User: The target is a thiol-disulfide isomerase or thioredoxin from Pseudomonadota.

Target sequence: MFRLLAALALIVSAHLASAAEPSADFTLASNKGDNLRLAEQRGDVIMLNFWASWCGPCRKEMPLLDELNARYAAAGFQVWGVNVDAERADAEKMLGKIPVDFPILFDSAGNVSKLYGIDAMPSSVFIDRDGNVRQIHRGYRDGDEAAYKKIIKELIRE

Starting nanobody, numbered sequentially along the chain: EVQLVESGGGVVQPGRSLRLSCAASGFAFEFFFMHWVRQAPGKGLEWIGNIFGDEKINYNPSLKSLVTISRDDSTNTLYLQMNSLRAEDTAIYYCARGRLGPSLSERNRGSWGKGTLVTVSS

Folding the sequences together gives this model.
């Protein structure tokens, strides 16, 4: 009897309980010629990946991120590689060894990593089409590919 | 649950060396930045440094020549080596899980150990 109302309340409660965690906006220089601003990406699902050239697990996951970016691009998914090296040249040297097609944004001053409270490397932040943070994944281990695909598929189908 | 337990404190004579340890549990230690922070009697918190992996170590410039931070990811242990100790090094020493940069943010206080007291005294 109350199950339809409970289902609607659960949907509303899940929406309210998720606290509509709006992603903090930022603009960073990118390797794509123009600065990129997160708030201009509404309608797309964005995976922010915080990485550094000195981070072994970050380097290990880069080919996977490139595959995910390509696989789900037509559905409105993008990977944004937010680089936290103090020197852009260090990031560019690693990208020469492990090239990727997704945008690299340079957070050399550390302001965006601070804004997002990054305490682990790598850190991946999954942002839905409305610009809300839906999941944060700290670190990278073998098998995490399935968790990435699961959240990406969920968000692109909404 | 995140747990950080410091050990190795005690009374030491000036000029001596001391190695502090921090045992970590409840999280994937290898992926996190780990910090050392100290608080001398009647003074504010002083960031000592942090470490990620075996390559990325940052120190407070005023302490850089006095300390060495290391970690062992196989035992989830953070270390602080202190040399040529002086009376002004008397403090409670904390390990903490924190942000990429030097930060004493109170939002991260829940991820601190209870500290270990080092007293440098003749």

Reply: All structures and binding outcomes discussed here are computed predictions, not measurements.

User: With the starting nanobody as the template, what does R to Y at position 97 do? This CDR3 arginine only grazes target D119.

Reply: Predicted binding is far weaker. The variant cannot be placed reliably on the target, so its contacts are unknown. Arginine may supply a useful positive charge near the acidic D119, or help shape CDR3.

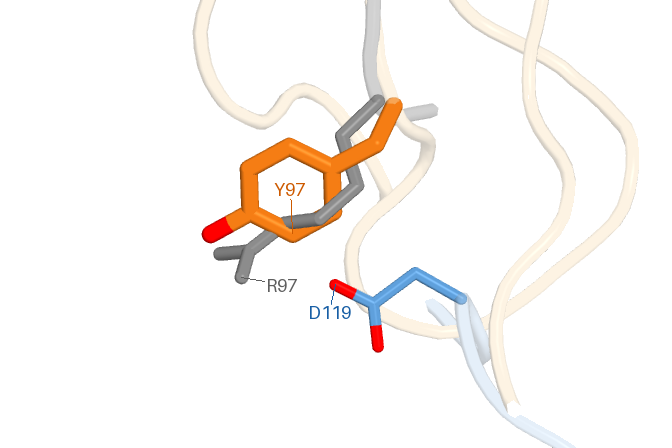
R to Y at position 97 near target D119, with the variant laid onto the template's pose, the old side chain gray, the new one orange and target residues blue. Throughout, dashed lines are the polar contacts of just the one model drawn; the text goes by what most predictions agree on, which may be fewer bonds.

User: In CDR2, E55 lightly brushes target W54. What about E to Y at position 55?

Reply: That is a predicted loss. The tyrosine rests against target W54 and hydrogen bonds to the backbone of W54 and G56, so the contacts alone do not explain the result. The template keeps E55.

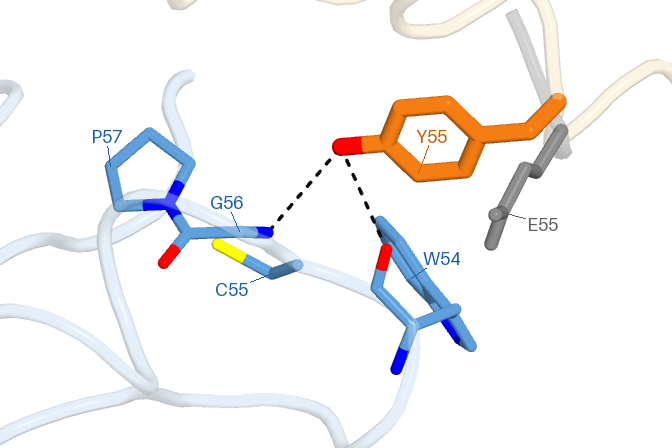
E to Y at position 55, with target W54, C55, G56 and P57.

User: E30 in CDR1 forms a salt bridge with target R141. How does E to H at position 30 fare?

Reply: Predicted affinity is about the same, and the template is unchanged. The histidine makes no lasting contact with the target. The salt bridge therefore seems to contribute little, as is common for charge pairs that compete with water.

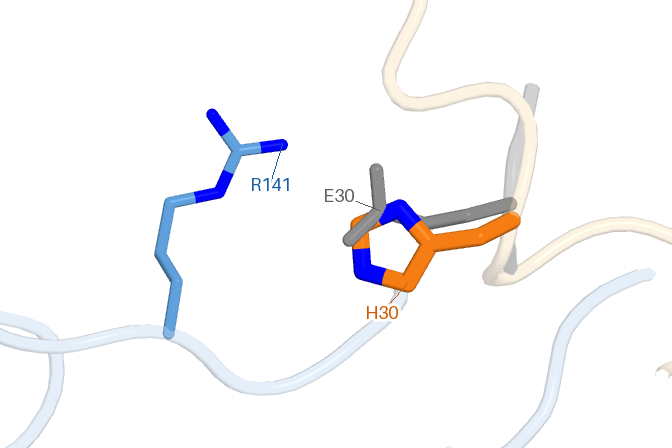
E to H at position 30, with target R141.

User: What happens with F to L at position 33? This CDR1 ring lies against target W54, D119, A120 and M121, and its backbone hydrogen bonds to that of D119.

Reply: Predicted affinity falls sharply. No dependable binding arrangement emerges for this variant. Leucine is hydrophobic too, but it is smaller and branched, and probably cannot span those target residues as the flat ring does.

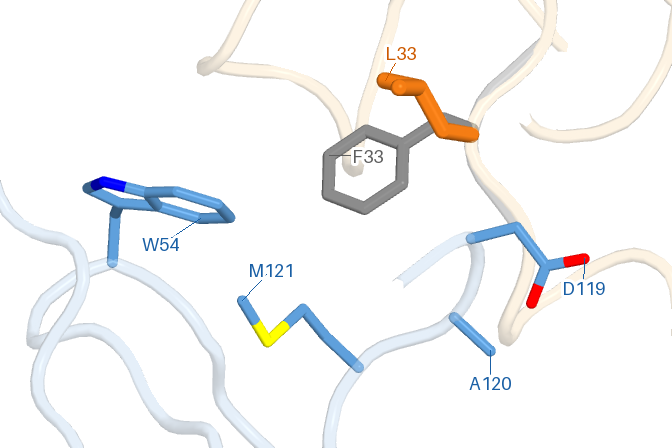
F to L at position 33, laid onto the template's pose, with target W54, D119, A120 and M121.

User: K56 in CDR2 leans on target W54. What comes of K to Y at position 56?

Reply: Predicted binding is stronger, and this variant becomes the template. The tyrosine also contacts target W54, while binder F33 picks up a contact with target I118. An aromatic ring plausibly gives the tryptophan a broader, more rigid partner than a flexible lysine does.

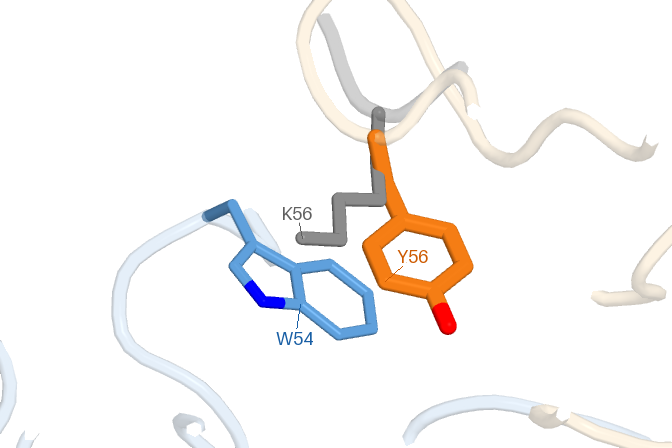
K to Y at position 56, with target W54.

User: L100 in CDR3 touches target W54 and V84 and shares a backbone hydrogen bond with I118. What about L to F at position 100?

Reply: The substitution is predicted to be harmful. Phenylalanine still meets target W54 and V84 and reaches S113 and M121, but the bond to I118 is gone. Binder R97 gains a salt bridge with target D119, while binder F33 loses its hold on I118 and D119, including its backbone bond. The bulkier ring may push the two backbones out of alignment.

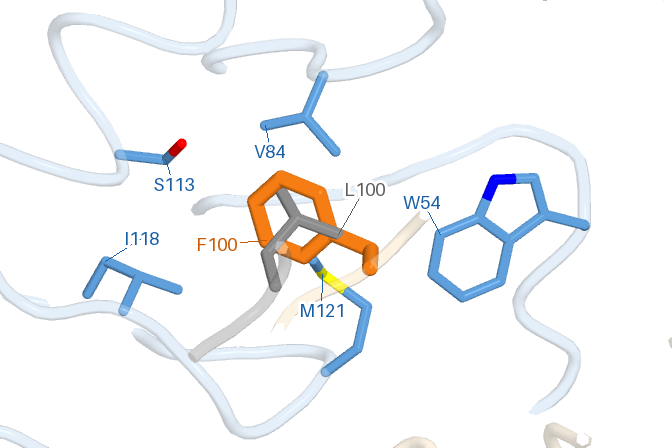
L to F at position 100, with target W54, V84, S113, I118 and M121.

User: And F to Y at position 52? This CDR2 residue sits against target W54, C55 and M121.

Reply: This is a predicted gain, and Y52 joins the template. The ring keeps those neighbors and adds a hydrogen bond to the backbone of target M121, although binder F33 loses its contact with target I118. The hydroxyl likely satisfies a polar backbone group while the ring continues its packing role.

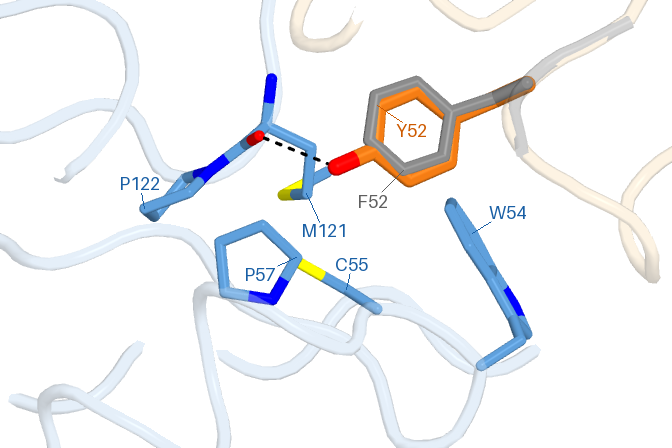
F to Y at position 52, with target W54, C55, P57, M121 and P122.

User: S103 in CDR3 has no persistent contact with the target. What does S to D at position 103 do?

Reply: Predicted affinity rises, so D103 is carried forward alongside Y52 and Y56. The aspartate has no stable target partner either, and the contacts leave the gain unexplained. An effect on loop shape or overall charge is possible.

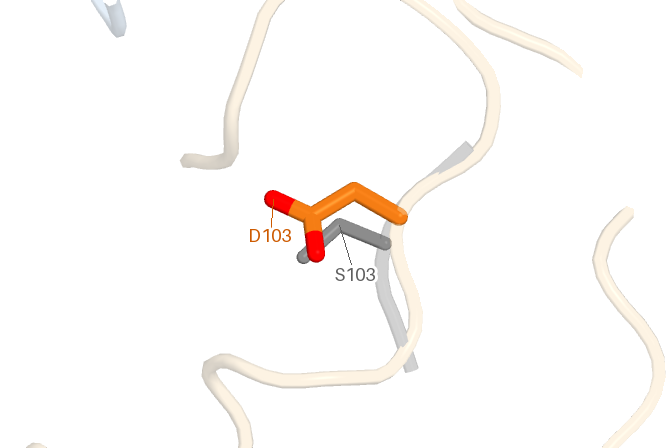
S to D at position 103, with no target residue near enough to draw.

User: F31 in CDR1 nestles against target P57, G139, Y140 and R141, with a backbone hydrogen bond to M121. How does F to Y at position 31 compare?

Reply: It is predicted to be harmless but no improvement, so the template keeps F31. Tyrosine retains the bond to target M121 and the packing against P57, G139 and Y140. It gives up target R141 and adds a hydrogen bond to the backbone of Y140, changes that may roughly cancel.

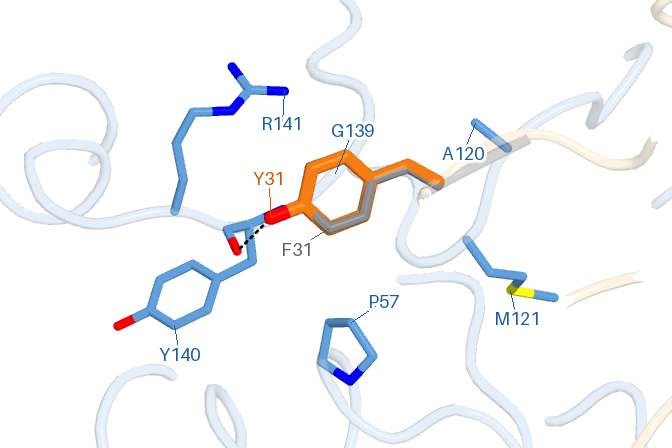
F to Y at position 31, with target P57, M121, G139, Y140 and R141.

User: What if the same phenylalanine is replaced differently, with F to L at position 31?

Reply: The result is a large predicted loss. Leucine holds the backbone bond to target M121 but packs only against G139, leaving P57, Y140 and R141. Since tyrosine is tolerated, this patch appears to need the reach and flat face of an aromatic ring.

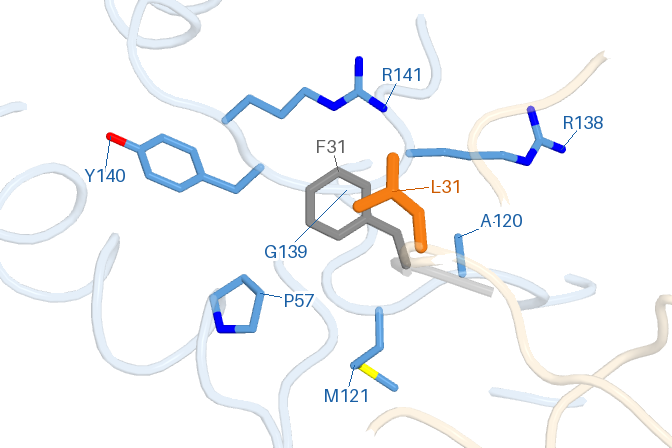
F to L at position 31, with target P57, M121, G139, Y140 and R141.

User: R109 in CDR3 does not consistently touch the target. What about R to L at position 109?

Reply: Predicted binding holds about level, and R109 stays in the template. Leucine also finds no regular partner. Elsewhere, binder R97 forms a salt bridge with target D119 but nears the like-charged R138, and binder L100 reaches target S113. Binder F33 loses its contacts with target D119 and A120, including the backbone bond. These shifts may offset one another.

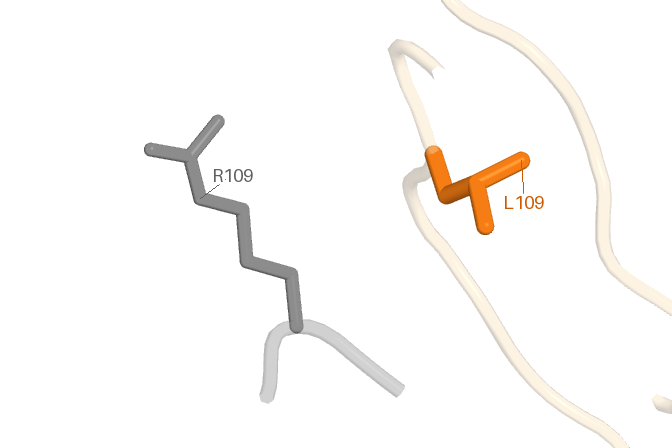
R to L at position 109, with the template laid onto the new pose and no target residue near enough to draw.

User: G98 in CDR3 makes only glancing contact with target D119. What follows from G to Y at position 98?

Reply: Predicted affinity falls steeply. The tyrosine never settles against the target. Binder R99 trades target G117 for K114, and binder L100 loses both target W54 and its backbone bond to I118. The loop probably relies on glycine's small size or unusual backbone freedom to position L100.

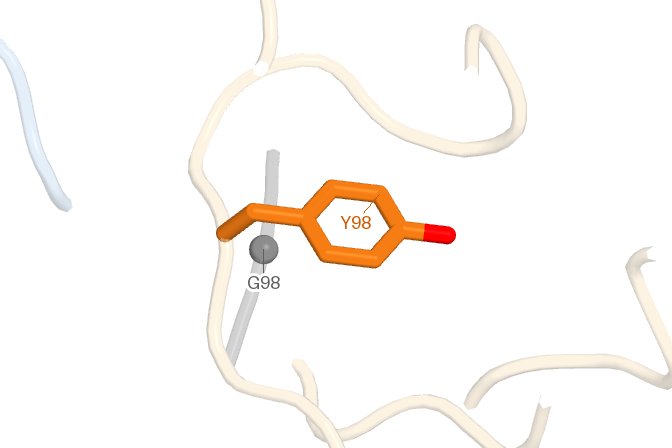
G to Y at position 98, with the template laid onto the new pose and no target residue within drawing range.

User: How does F to L at position 33 behave in the present template? F33 still touches target W54, D119, A120 and M121 and bonds to the D119 backbone.

Reply: Predicted binding is weaker, though the drop is smaller than in the starting nanobody. Leucine has no sustained target contact. Binder F32, R99 and L100 lose target R138, G117 and W54 respectively, while binder R97 gains a salt bridge with target D119. The substitutions adopted since may cushion the loss, but the ring still seems to seat the surrounding loops.

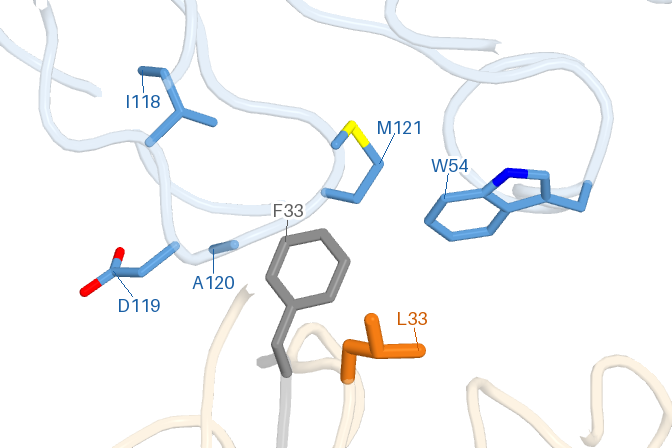
F to L at position 33, with target W54, I118, D119, A120 and M121.

User: And a larger ring among those same target residues, F to W at position 33?

Reply: That is predicted to be very harmful. The new tryptophan touches only target W54, and binder L100 loses target W54, V84 and the backbone bond to I118. Taken with leucine, this suggests a closely fitted space that a smaller side chain underfills and a larger one crowds.

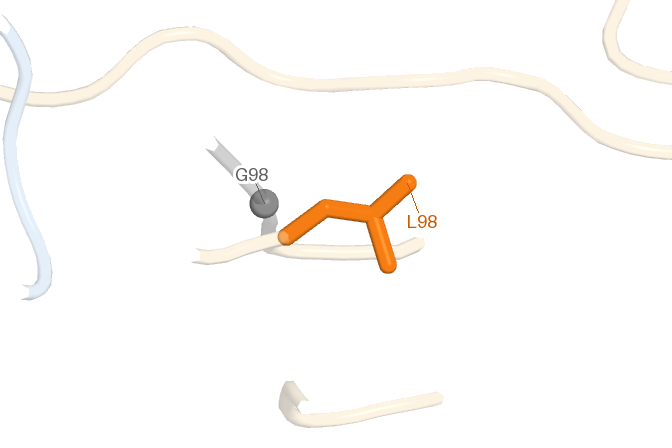
F to W at position 33, with target W54, I118, D119, A120 and M121.

User: What about G to L at position 98, where the binder's glycine just skims target D119?

Reply: Predicted binding is much weaker. Leucine makes no lasting target contact, and the nanobody shifts on the target. Binder F33 now meets target C55 and P57, and binder Y52 also reaches P57, but binder F31 loses target P57, G139 and its backbone bond to M121. As with tyrosine, the loop seems unable to take a bulky side chain here without disturbing the interface.

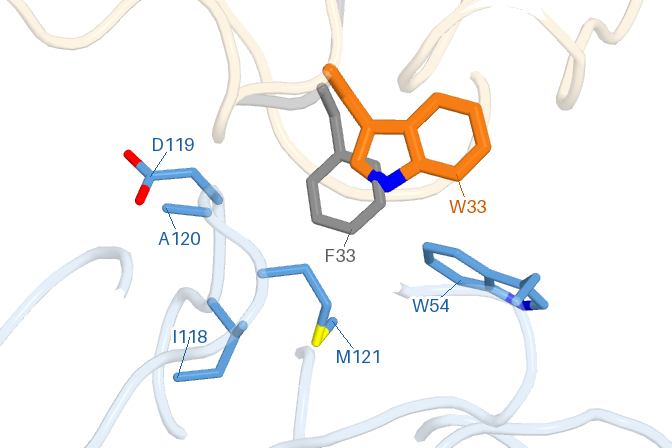
G to L at position 98, with the template laid onto the new pose and no target residue near enough to draw.

User: Y56 in CDR2 rests on target W54. What does Y to F at position 56 change?

Reply: There is no clear predicted gain or loss, and the template retains Y56. Phenylalanine lies against target W54 as well, which suggests that the ring matters and the hydroxyl is dispensable.

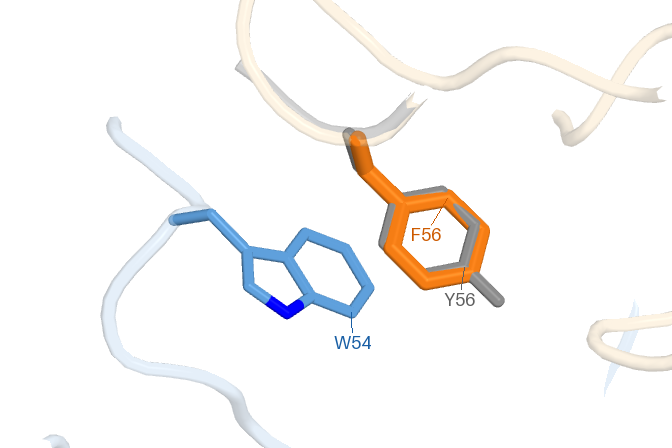
Y to F at position 56, with target W54.

User: And Y to Q at position 56, at that same contact with target W54?

Reply: Predicted affinity falls a long way. Glutamine still touches target W54, so contact alone does not account for the difference. With tyrosine and phenylalanine about equal, and lysine and glutamine each behind tyrosine, the likely preference is for an aromatic face against the tryptophan.

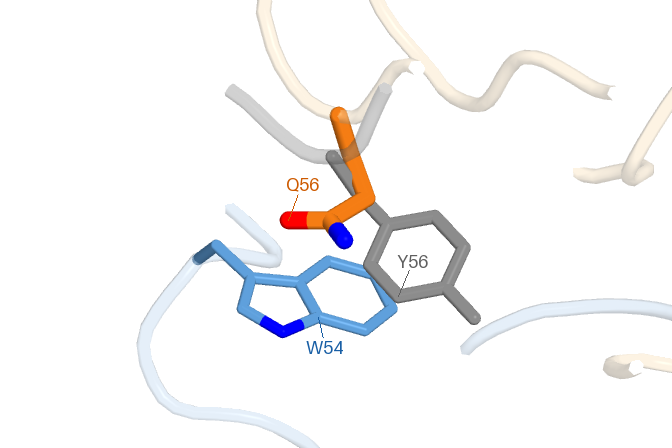
Y to Q at position 56, with target W54.

User: Which design ranks best overall?

Reply: It is the template carrying F to Y at position 52, K to Y at position 56 and S to D at position 103. Its predicted binding is far stronger than that of the starting nanobody, and its interface is modelled with confidence.

Its sequence is: EVQLVESGGGVVQPGRSLRLSCAASGFAFEFFFMHWVRQAPGKGLEWIGNIYGDEYINYNPSLKSLVTISRDDSTNTLYLQMNSLRAEDTAIYYCARGRLGPDLSERNRGSWGKGTLVTVSS

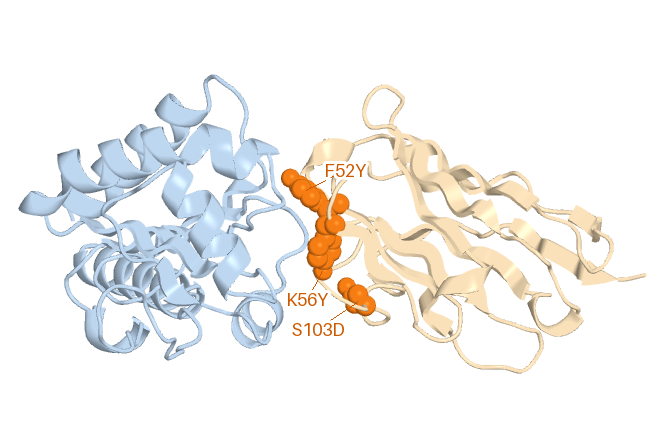
The whole final complex, with the target pale blue, the binder pale orange and the side chains that differ from the start as orange spheres.

User: What does this target want from a binder?

Reply: The predictions favor aromatic and hydrophobic packing around target W54, together with hydrogen bonds to the target backbone at I118, D119 and M121. On the binder, that means phenylalanine at 33, phenylalanine or tyrosine at 31 and 56, tyrosine at 52 for its added hydrogen bond, and leucine at 100. Binder F32, E55 and R99 complete the contact surface. The predictions also favor the binder's R97, G98 and D103, despite their having little or no direct contact, while positions 30 and 109 tolerate the substitutions tried.

They argue against giving up the rings at binder positions 31, 33 and 56, adding bulk at 33, 98 or 100, and placing tyrosine at 55 or 97. Extra contacts do not reliably raise predicted affinity, and side chains that fit without displacing their neighbors appear to matter more.